Q: The target is a polymerase beta nucleotidyltransferase domain-containing protein from Heliobacterium: MDFYEIKEKSEPILKKYGIVRAYMFGSFARGEQKETSDVDLLIEYGGSKEKLSLFSFVELKEKLEESLQRKVDLTTEMGLTERIRNNVLRDRKLIFDLHEAFTHGNDQ

The starting binder is a nanobody: QVQLQESGGGLVQPGGSLRLSCIASGRTSSIELMGWFRQVPGKERTFVSGILWSGGITYYVNSVKGRFTISRDRAKNTVYLQMNSLKPEDTAVYYCAALLTEETPRYWGQGTQVTVSS

The predicted pose of the binder on its target:
Amino acid sequence: MDFYEIKEKSEPILKKYGIVRAYMFGSFARGEQKETSDVDLLIEYGGSKEKLSLFSFVELKEKLEESLQRKVDLTTEMGLTERIRNNVLRDRKLIFDLHEAFTHGNDQ
Amino acid sequence: QVQLQESGGGLVQPGGSLRLSCIASGRTSSIELMGWFRQVPGKERTFVSGILWSGGITYYVNSVKGRFTISRDRAKNTVYLQMNSLKPEDTAVYYCAALLTEETPRYWGQGTQVTVSS
Repeated sequence: MDFYEIKEKSEPILKKYGIVRAYMFGSFARGEQKETSDVDLLIEYGGSKEKLSLFSFVELKEKLEESLQRKVDLTTEMGLTERIRNNVLRDRKLIFDLHEAFTHGNDQ
Repeated sequence: QVQLQESGGGLVQPGGSLRLSCIASGRTSSIELMGWFRQVPGKERTFVSGILWSGGITYYVNSVKGRFTISRDRAKNTVYLQMNSLKPEDTAVYYCAALLTEETPRYWGQGTQVTVSS
């Protein structure tokens, strides 16, 4: 399983749960993954005024794990510790950005 | 495909208010995001505000935060832009836009003129 397969399977699930921007990071983003490696996702729930409920967060994680057939670790910007923040921001690969697609996308 | 029809533009004095409406028809079940752009003659359309259709999450360009409020009524397939504290620099043609869940290309309305003049 590579980045493009993870993106293709995860994107529709993430969008259904109100995620508006998502990145992959960790071993898969660095190309250092093993067969047992977790998928690490950095997610941005829409607008700064709302946050994803604990129930929805768990459900999202479970749906992603079912689709990807492996453990998924979900992290938010506010959940990043200072210790690892720079490494995550350096390694991340964009899955999608709905705001960017809307503001800079192609026309029909 | 989706068709978009704007209304509510007009002439207003600085500090005034207007409310824009945009009604969507066609394949409205596929709408992922709707919102507003504006265009001044000779310049590109620029983003103003958007709303995520299913979750209601809102976005604004910094210059309109606190003055404009986007909302939607899913039963009527309508998005609204409440524009308060209008300034001359808000003068533009305002376009409704939609992004469908299965398409990257955006759909556009015909535009409605907003003029803020003393």

How does it sit?

A: Leu33, Phe37, Phe47, Ala97, Leu99 and Arg106 of the nanobody gather around target Phe102. Its CDR2 loop rests against target Val20, Gly46 and His99, while CDR3 follows the target's C-terminal tail. Numbering is sequential along each chain, and residues are the nanobody's unless marked as the target's. Every structure and effect on binding here comes from computation, with nothing measured.

Q: Is predicted binding stronger or weaker with Ile57Pro and Tyr59Val?

A: Far weaker. Ile57 originally lies against target Gly46 and Tyr59 against target His99, but the variant cannot be placed reliably. Proline may distort CDR2, or valine may be too short.

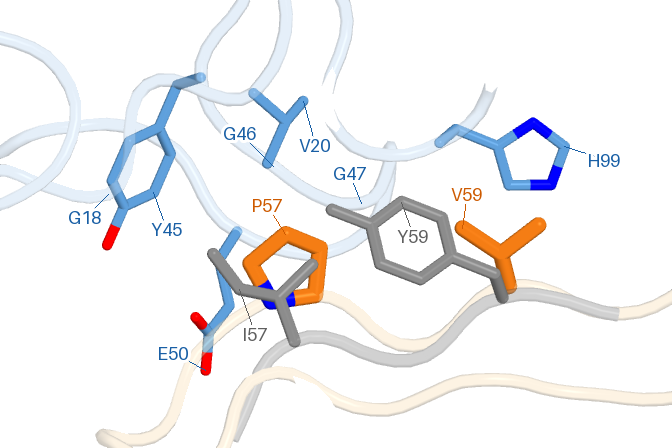
Ile57Pro and Tyr59Val overlaid on the earlier pose, with old side chains gray, new ones orange, and target residues including Gly46 and His99 blue. Each close-up shows one of several predicted models, with close polar atoms joined by dashes; the text follows the consensus of the predictions, so the two can differ.

Q: Tell me if Leu99Gly, Glu103Leu, Pro105Ile and Tyr107Phe compromise binding.

A: Yes, severely, in the prediction. No dependable pose remains. Glycine removes the side chain that met target Ala101 and Phe102, a plausible cost, although Pro105 and Tyr107 also had contacts, on the target's tail.

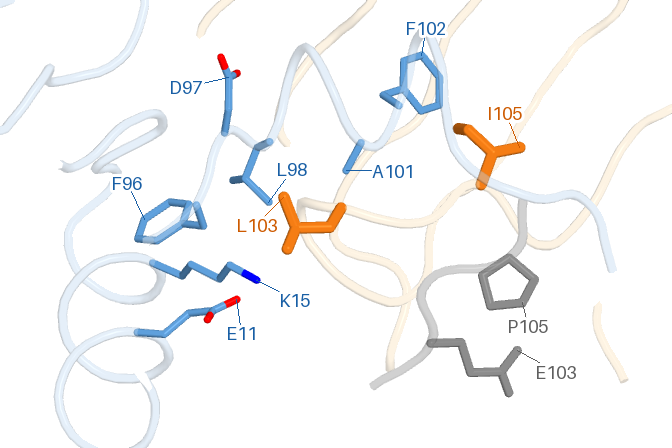
Glu103Leu and Pro105Ile overlaid on the earlier pose, with target Lys15, Leu98 and Phe102.

Q: Any binding benefit from Gly35Ser, Leu52Phe, Tyr59Lys and Leu99Thr?

A: None; they are a large predicted liability. They alter the neighbors of target Val20, His99 and Phe102 all at once, and the pose becomes too uncertain to single out a cause.

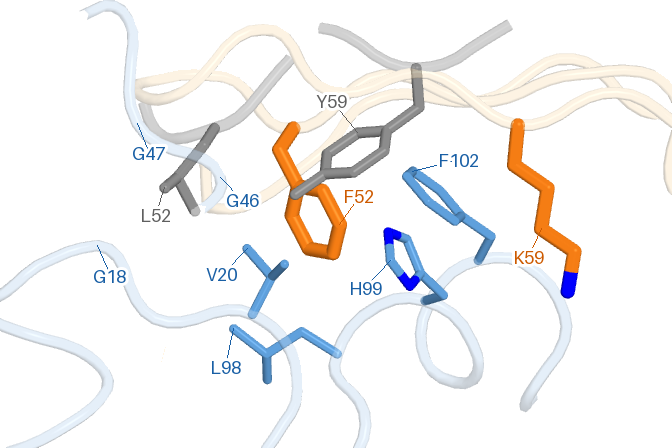
Leu52Phe and Tyr59Lys with target Val20 and His99.

Q: Pick the word for Met34Gly with Gly35Ser: stronger or weaker?

A: Weaker, by a wide computed margin. Both original residues only graze target Phe102, and the variant has no clear placement. Losing methionine might undermine the nanobody's core, or serine might crowd the target's ring.

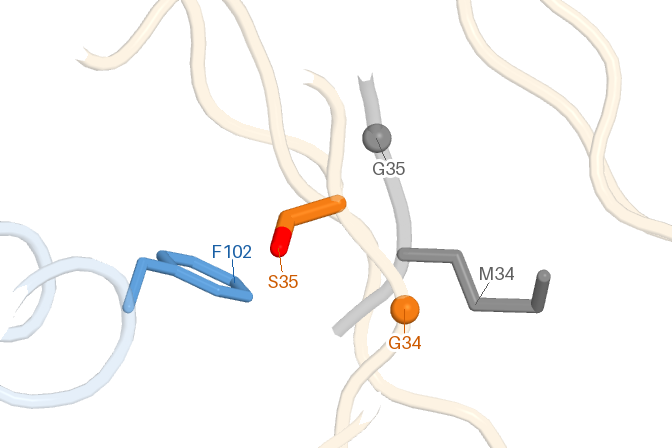
Met34Gly and Gly35Ser with target Phe102.

Q: Do Leu33Phe, Leu99Phe, Thr104Tyr and Tyr107Phe compromise binding?

A: Yes, predicted binding falls sharply. Both leucines lay against target Phe102, and rigid rings may not fit there. Without a trustworthy pose, that remains an inference.

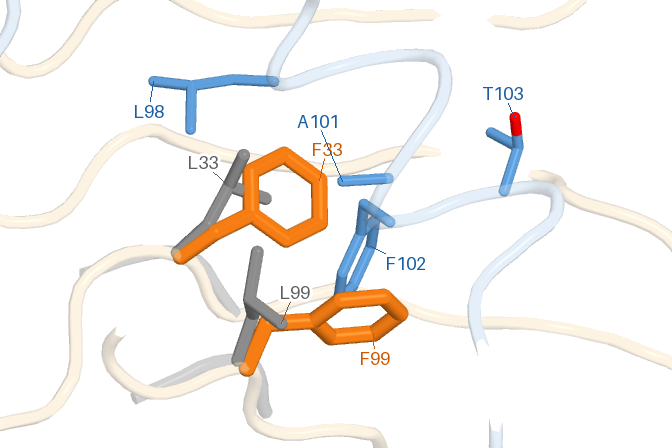
Leu99Phe and Leu33Phe overlaid on the earlier pose, with target Leu98, Ala101 and Phe102.

Q: Is anything gained from Leu33Ile, Gly35Ser, Leu99Phe and Arg106Tyr?

A: No, the predicted loss is large. Arg106 hydrogen-bonded to the backbone of target Phe102, Thr103 and Gly105 and formed a salt bridge with target Asp107. Tyrosine is unlikely to reproduce that network, but the new pose is unresolved and the other changes may contribute.

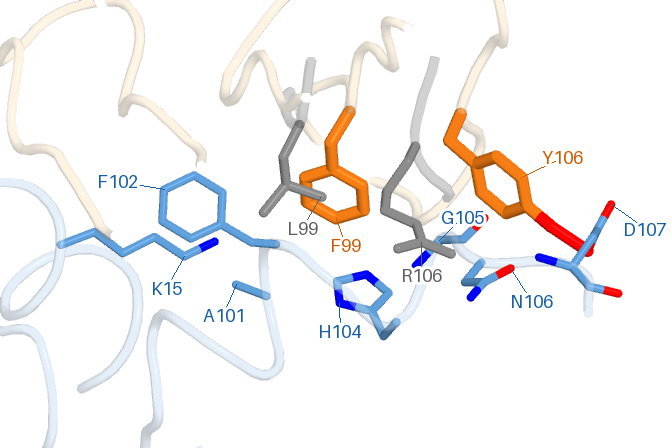
Arg106Tyr and Leu99Phe with target Phe102, Gly105 and Asp107.

Q: Stronger or weaker with Pro105Asn alone?

A: Weaker, as modelled. Proline rested on target Asp107 and Gln108. The asparagine variant has no reliable placement, so its contacts cannot explain the loss.

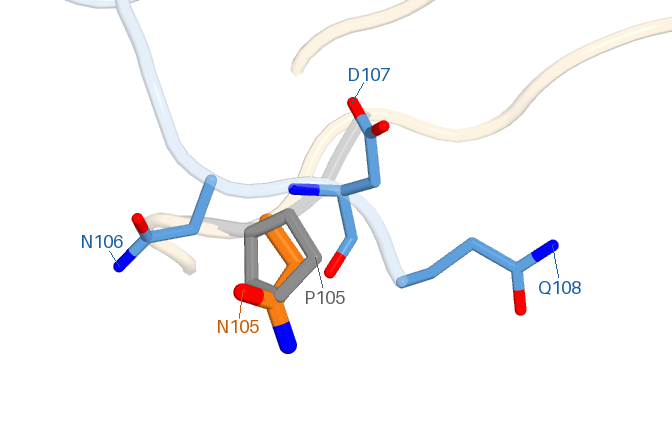
Pro105Asn with target Asn106, Asp107 and Gln108.

Q: Tell me if Leu33Met, Leu52Val, Ile57Lys and Leu99Met compromise binding.

A: They don't; they strengthen predicted binding, and this becomes the running best. Both methionines keep contact with target Phe102 and reach target Leu98, with Met33 also meeting target His99. Their flexible, nonpolar chains may follow this helix better than leucine does. Val52 still covers target Val20, while Lys57 adds a salt bridge to target Glu44 and a backbone hydrogen bond to target Gly46.

Elsewhere, Gly55 gains a backbone bond to target Ser48, while Arg106 and Tyr107 let go of target Gln108. No single change can take the credit.

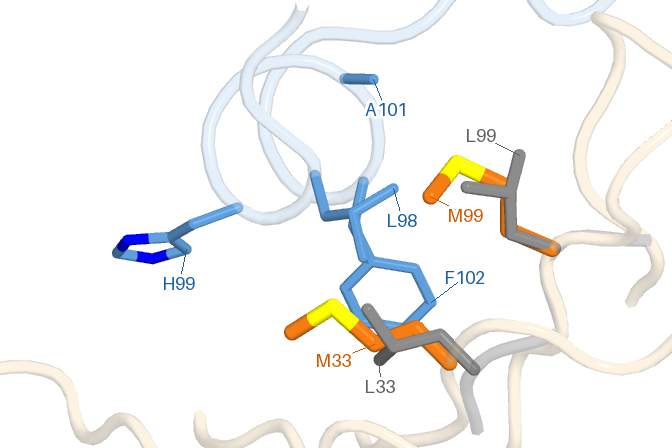
Leu99Met and Leu33Met with target Leu98, His99, Ala101 and Phe102.

Q: On that design, any benefit from Tyr59Pro and Ala97Phe?

A: None; expected binding is far weaker. Tyr59 met target His99 and Ala97 met target Phe102, but the variant finds no convincing pose. A ring at position 97 may take space the target's own ring needs.

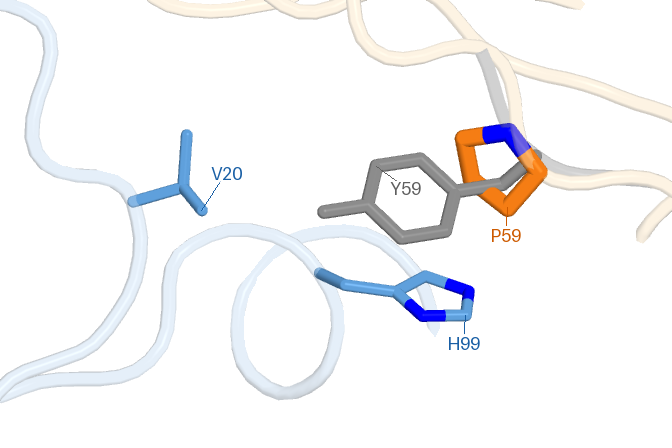
Tyr59Pro overlaid on the earlier pose, with target Val20 and His99.

Q: Which way does binding go with Glu32Asp, Gly55Pro, Ala97Gly and Pro105Lys?

A: It is predicted to be much weaker. Asp32 keeps a salt bridge to target Lys15, and Lys105 lies along the target's tail. However, Pro55 loses the backbone bond to target Ser48, and Gly97 hardly reaches target Phe102. Those losses may outweigh new backbone bonds from Leu100 and Glu103 to target Lys15.

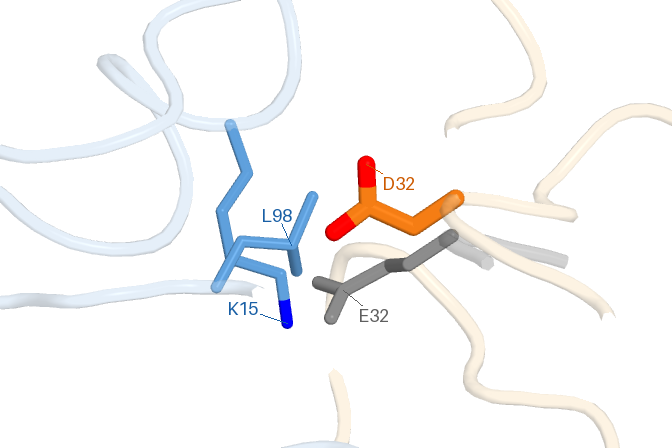
Glu32Asp with target Lys15 and Leu98.

Q: Does Gly35Leu compromise binding?

A: Yes, the computed loss is large. Glycine just brushes target Phe102, and with leucine the pose is uncertain. Having no side chain here probably leaves room for the target's ring.

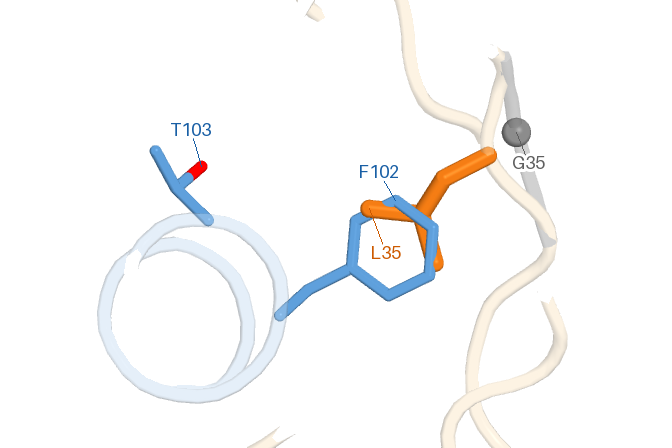
Gly35Leu overlaid on the earlier pose, with target Phe102 and Thr103.

Q: Any binding benefit from Glu32Ala?

A: Yes, a predicted benefit, and the change is carried forward. Alanine gives up the salt bridge to target Lys15 and only skims target Leu98, while Thr101 now settles against target Lys15 and Lys16. The smaller residue may let CDR3 approach, and an exposed salt bridge can be worth little when water competes for both charges.

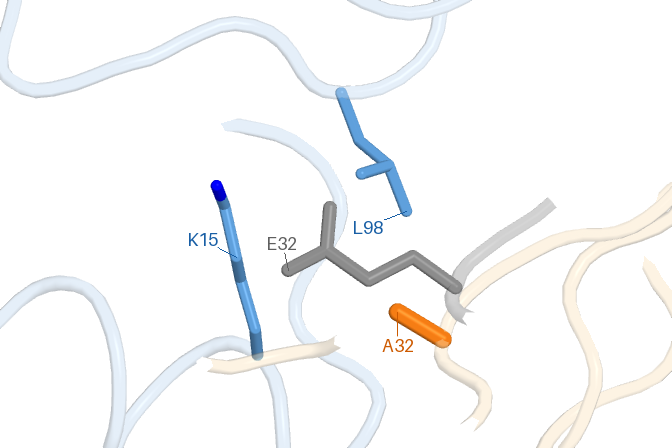
Glu32Ala with target Lys15 and Leu98.

Q: Pick the word for Ser54Ile with Pro105Asn: stronger or weaker?

A: Stronger, by prediction, giving a new running best. Ser54 made only glancing contacts, whereas isoleucine sits against target Gly18, whose lack of a side chain may leave it room. Asn105 merely brushes target Asn106, and Glu102 gains a salt bridge to target Lys16. Pro105Asn alone was unfavorable earlier, which points toward Ile54, but that step used a different background.

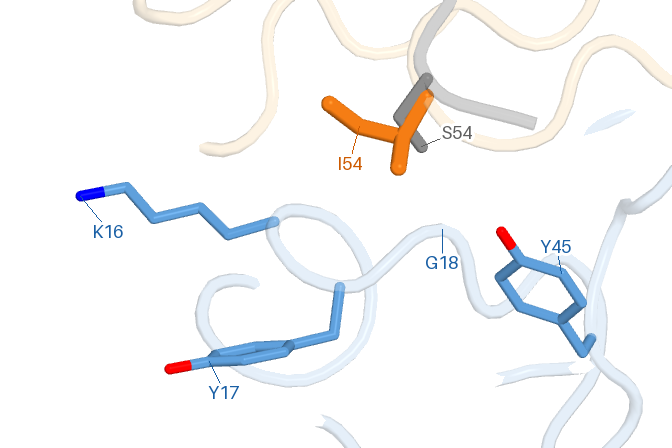
Ser54Ile with target Lys16, Tyr17, Gly18 and Tyr45.

Q: Tell me if Gly55Pro and Gly56Tyr compromise binding.

A: Yes, heavily, as modelled. The glycines made backbone hydrogen bonds to target Ser48 and Gly46. Both disappear, as do Lys57's bond to target Gly46 and Ile54's contact with target Gly18. Pro55 gains packing along that loop, apparently a poor substitute for backbone pairing.

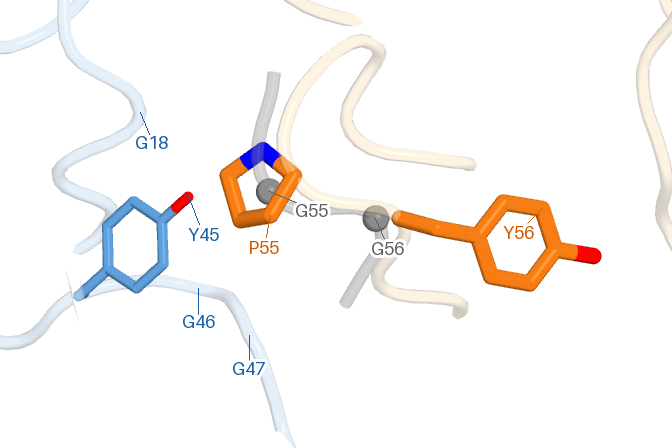
Gly55Pro and Gly56Tyr with target Gly18, Tyr45, Gly46 and Gly47.

Q: Does Gly35Ser by itself bring any benefit?

A: None. It's a predicted liability. Serine makes fuller contact with target Phe102 than glycine did, but Phe47 loses that ring and Arg106 loses its bond to the backbone of target Thr103. Even a small addition seems to disturb the pocket.

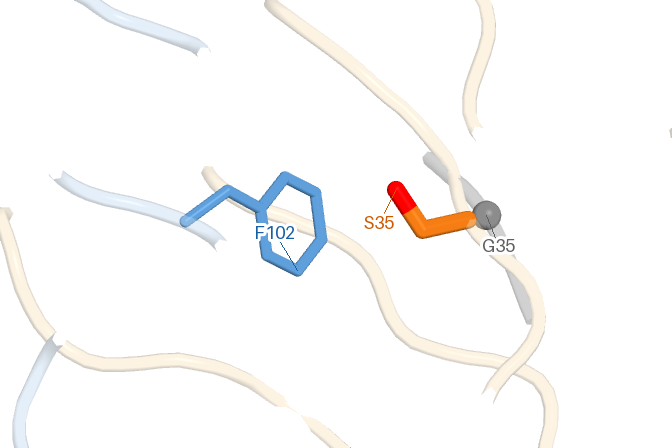
Gly35Ser with target Phe102.

Q: Stronger or weaker with Val52Met and Thr101Asp?

A: Far weaker, in the computation. Met52 keeps target Val20 and adds target Gly46 and Leu98, while Asp101 adds a salt bridge to target Lys16. Only Ala32's contact with target Leu98 is lost, so the contacts don't explain so large a drop.

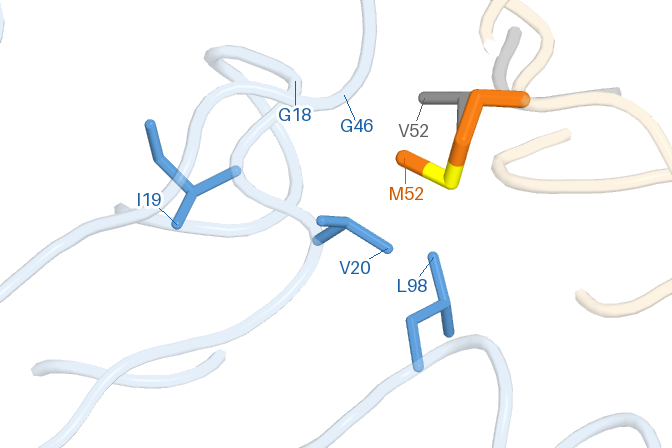
Val52Met with target Val20, Gly46 and Leu98.

Q: Do Met33Tyr, Gly35Ser, Thr101Asp and Thr104Tyr compromise binding?

A: Yes, predicted binding suffers greatly. Met33 spanned target Leu98, His99 and Phe102, and Thr104 hydrogen-bonded to target Asn106. The variant cannot be positioned with confidence. The tyrosines may be too bulky, and Ser35 is already unfavorable alone.

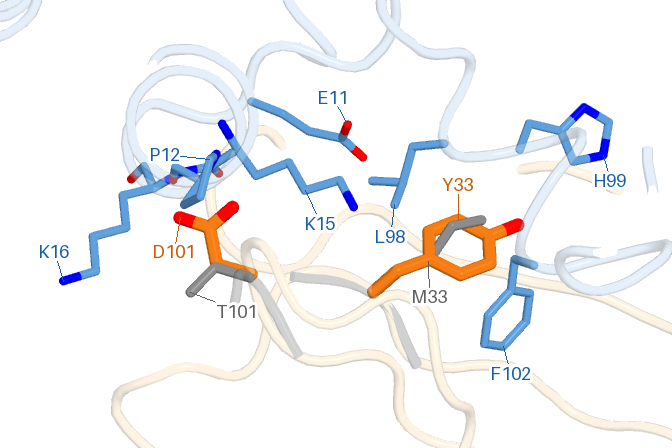
Met33Tyr and Thr101Asp overlaid on the earlier pose, with target Lys15, Lys16, Leu98 and Phe102.

Q: Any benefit from Gly56Pro and Met99Leu?

A: No, binding is expected to weaken. Pro56 touches target Ser48 but loses the backbone bond to target Gly46, perhaps because proline restricts the backbone and has no amide hydrogen. Leu99 keeps target Ala101 and Phe102 but no longer reaches target Leu98. Either loss could matter.

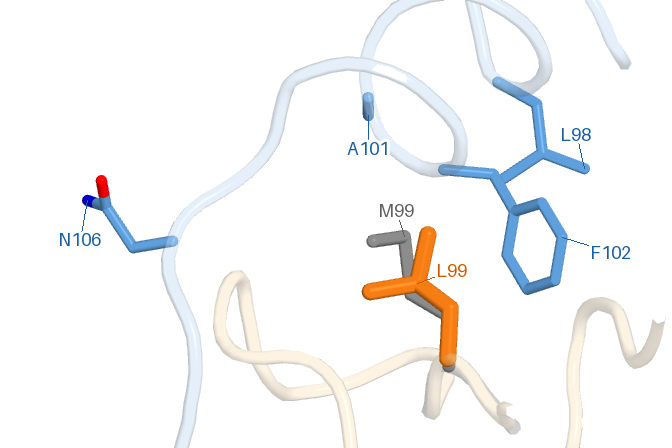
Met99Leu with target Leu98, Ala101 and Phe102.

Q: And Tyr59Pro with Asn105Phe: stronger or weaker?

A: Neither; predicted binding is about equal, so the running best stands. Pro59 preserves the contact with target His99. Phe105 lies on target Asp107 and Gln108, and Arg106 gains bonds to that tail, without a net gain. Proline's tolerance here suggests that Ala97Phe was the main problem in their shared step.

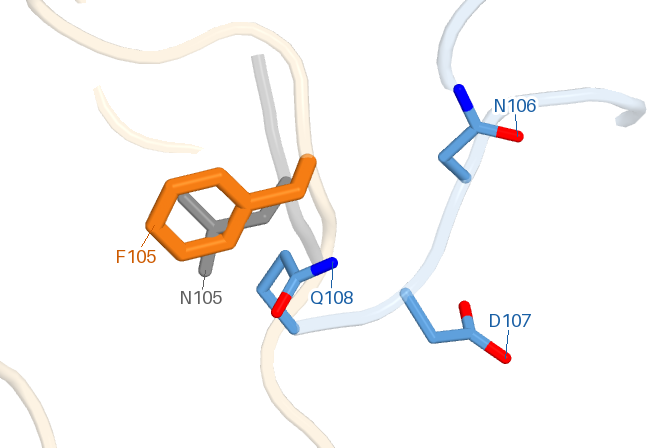
Asn105Phe with target Asn106, Asp107 and Gln108.

Q: Which design is best overall?

A: The one carrying Glu32Ala, Leu33Met, Leu52Val, Ser54Ile, Ile57Lys, Leu99Met and Pro105Asn. Its predicted binding is far stronger than the starting design's, and its interface is modelled with confidence.

Its sequence is: QVQLQESGGGLVQPGGSLRLSCIASGRTSSIAMMGWFRQVPGKERTFVSGIVWIGGKTYYVNSVKGRFTISRDRAKNTVYLQMNSLKPEDTAVYYCAAMLTEETNRYWGQGTQVTVSS

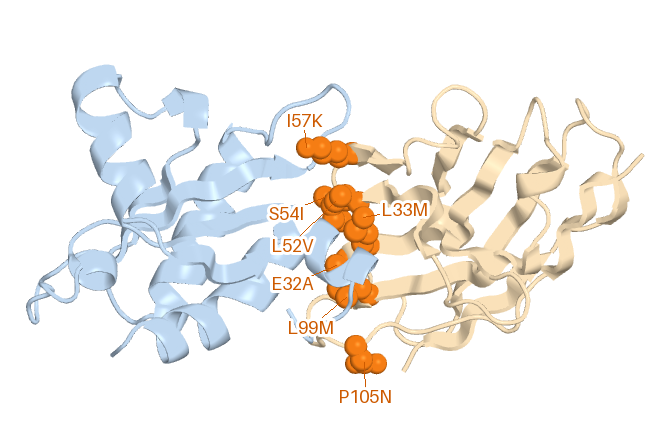
The whole final complex, with the target pale blue, the binder pale orange and side chains that differ from the start as orange spheres.

Q: What does this target want from a binder?

A: The predictions favor a nonpolar pocket for target Phe102, with aromatic Phe37 and Phe47, flexible methionines at 33 and 99, and small Gly35 and Ala97 leaving room. Arg106 adds hydrogen bonds to the target's backbone there.

In CDR2, they favor Gly55 and Gly56 for backbone pairing with target Ser48 and Gly46, nonpolar Val52 and Ile54, and a positive Lys57 facing target Glu44. Near target Lys15 and Lys16, they favor a small Ala32, with Thr101 and Glu102 making the contacts. Several of these preferences rest on grouped changes or on positions never varied.

They argue against filling position 35 and, less directly, against rings at 33, 97 or 99 and proline at 55 or 56. Extra salt bridges or contacts with the target's tail do not by themselves mean stronger predicted binding.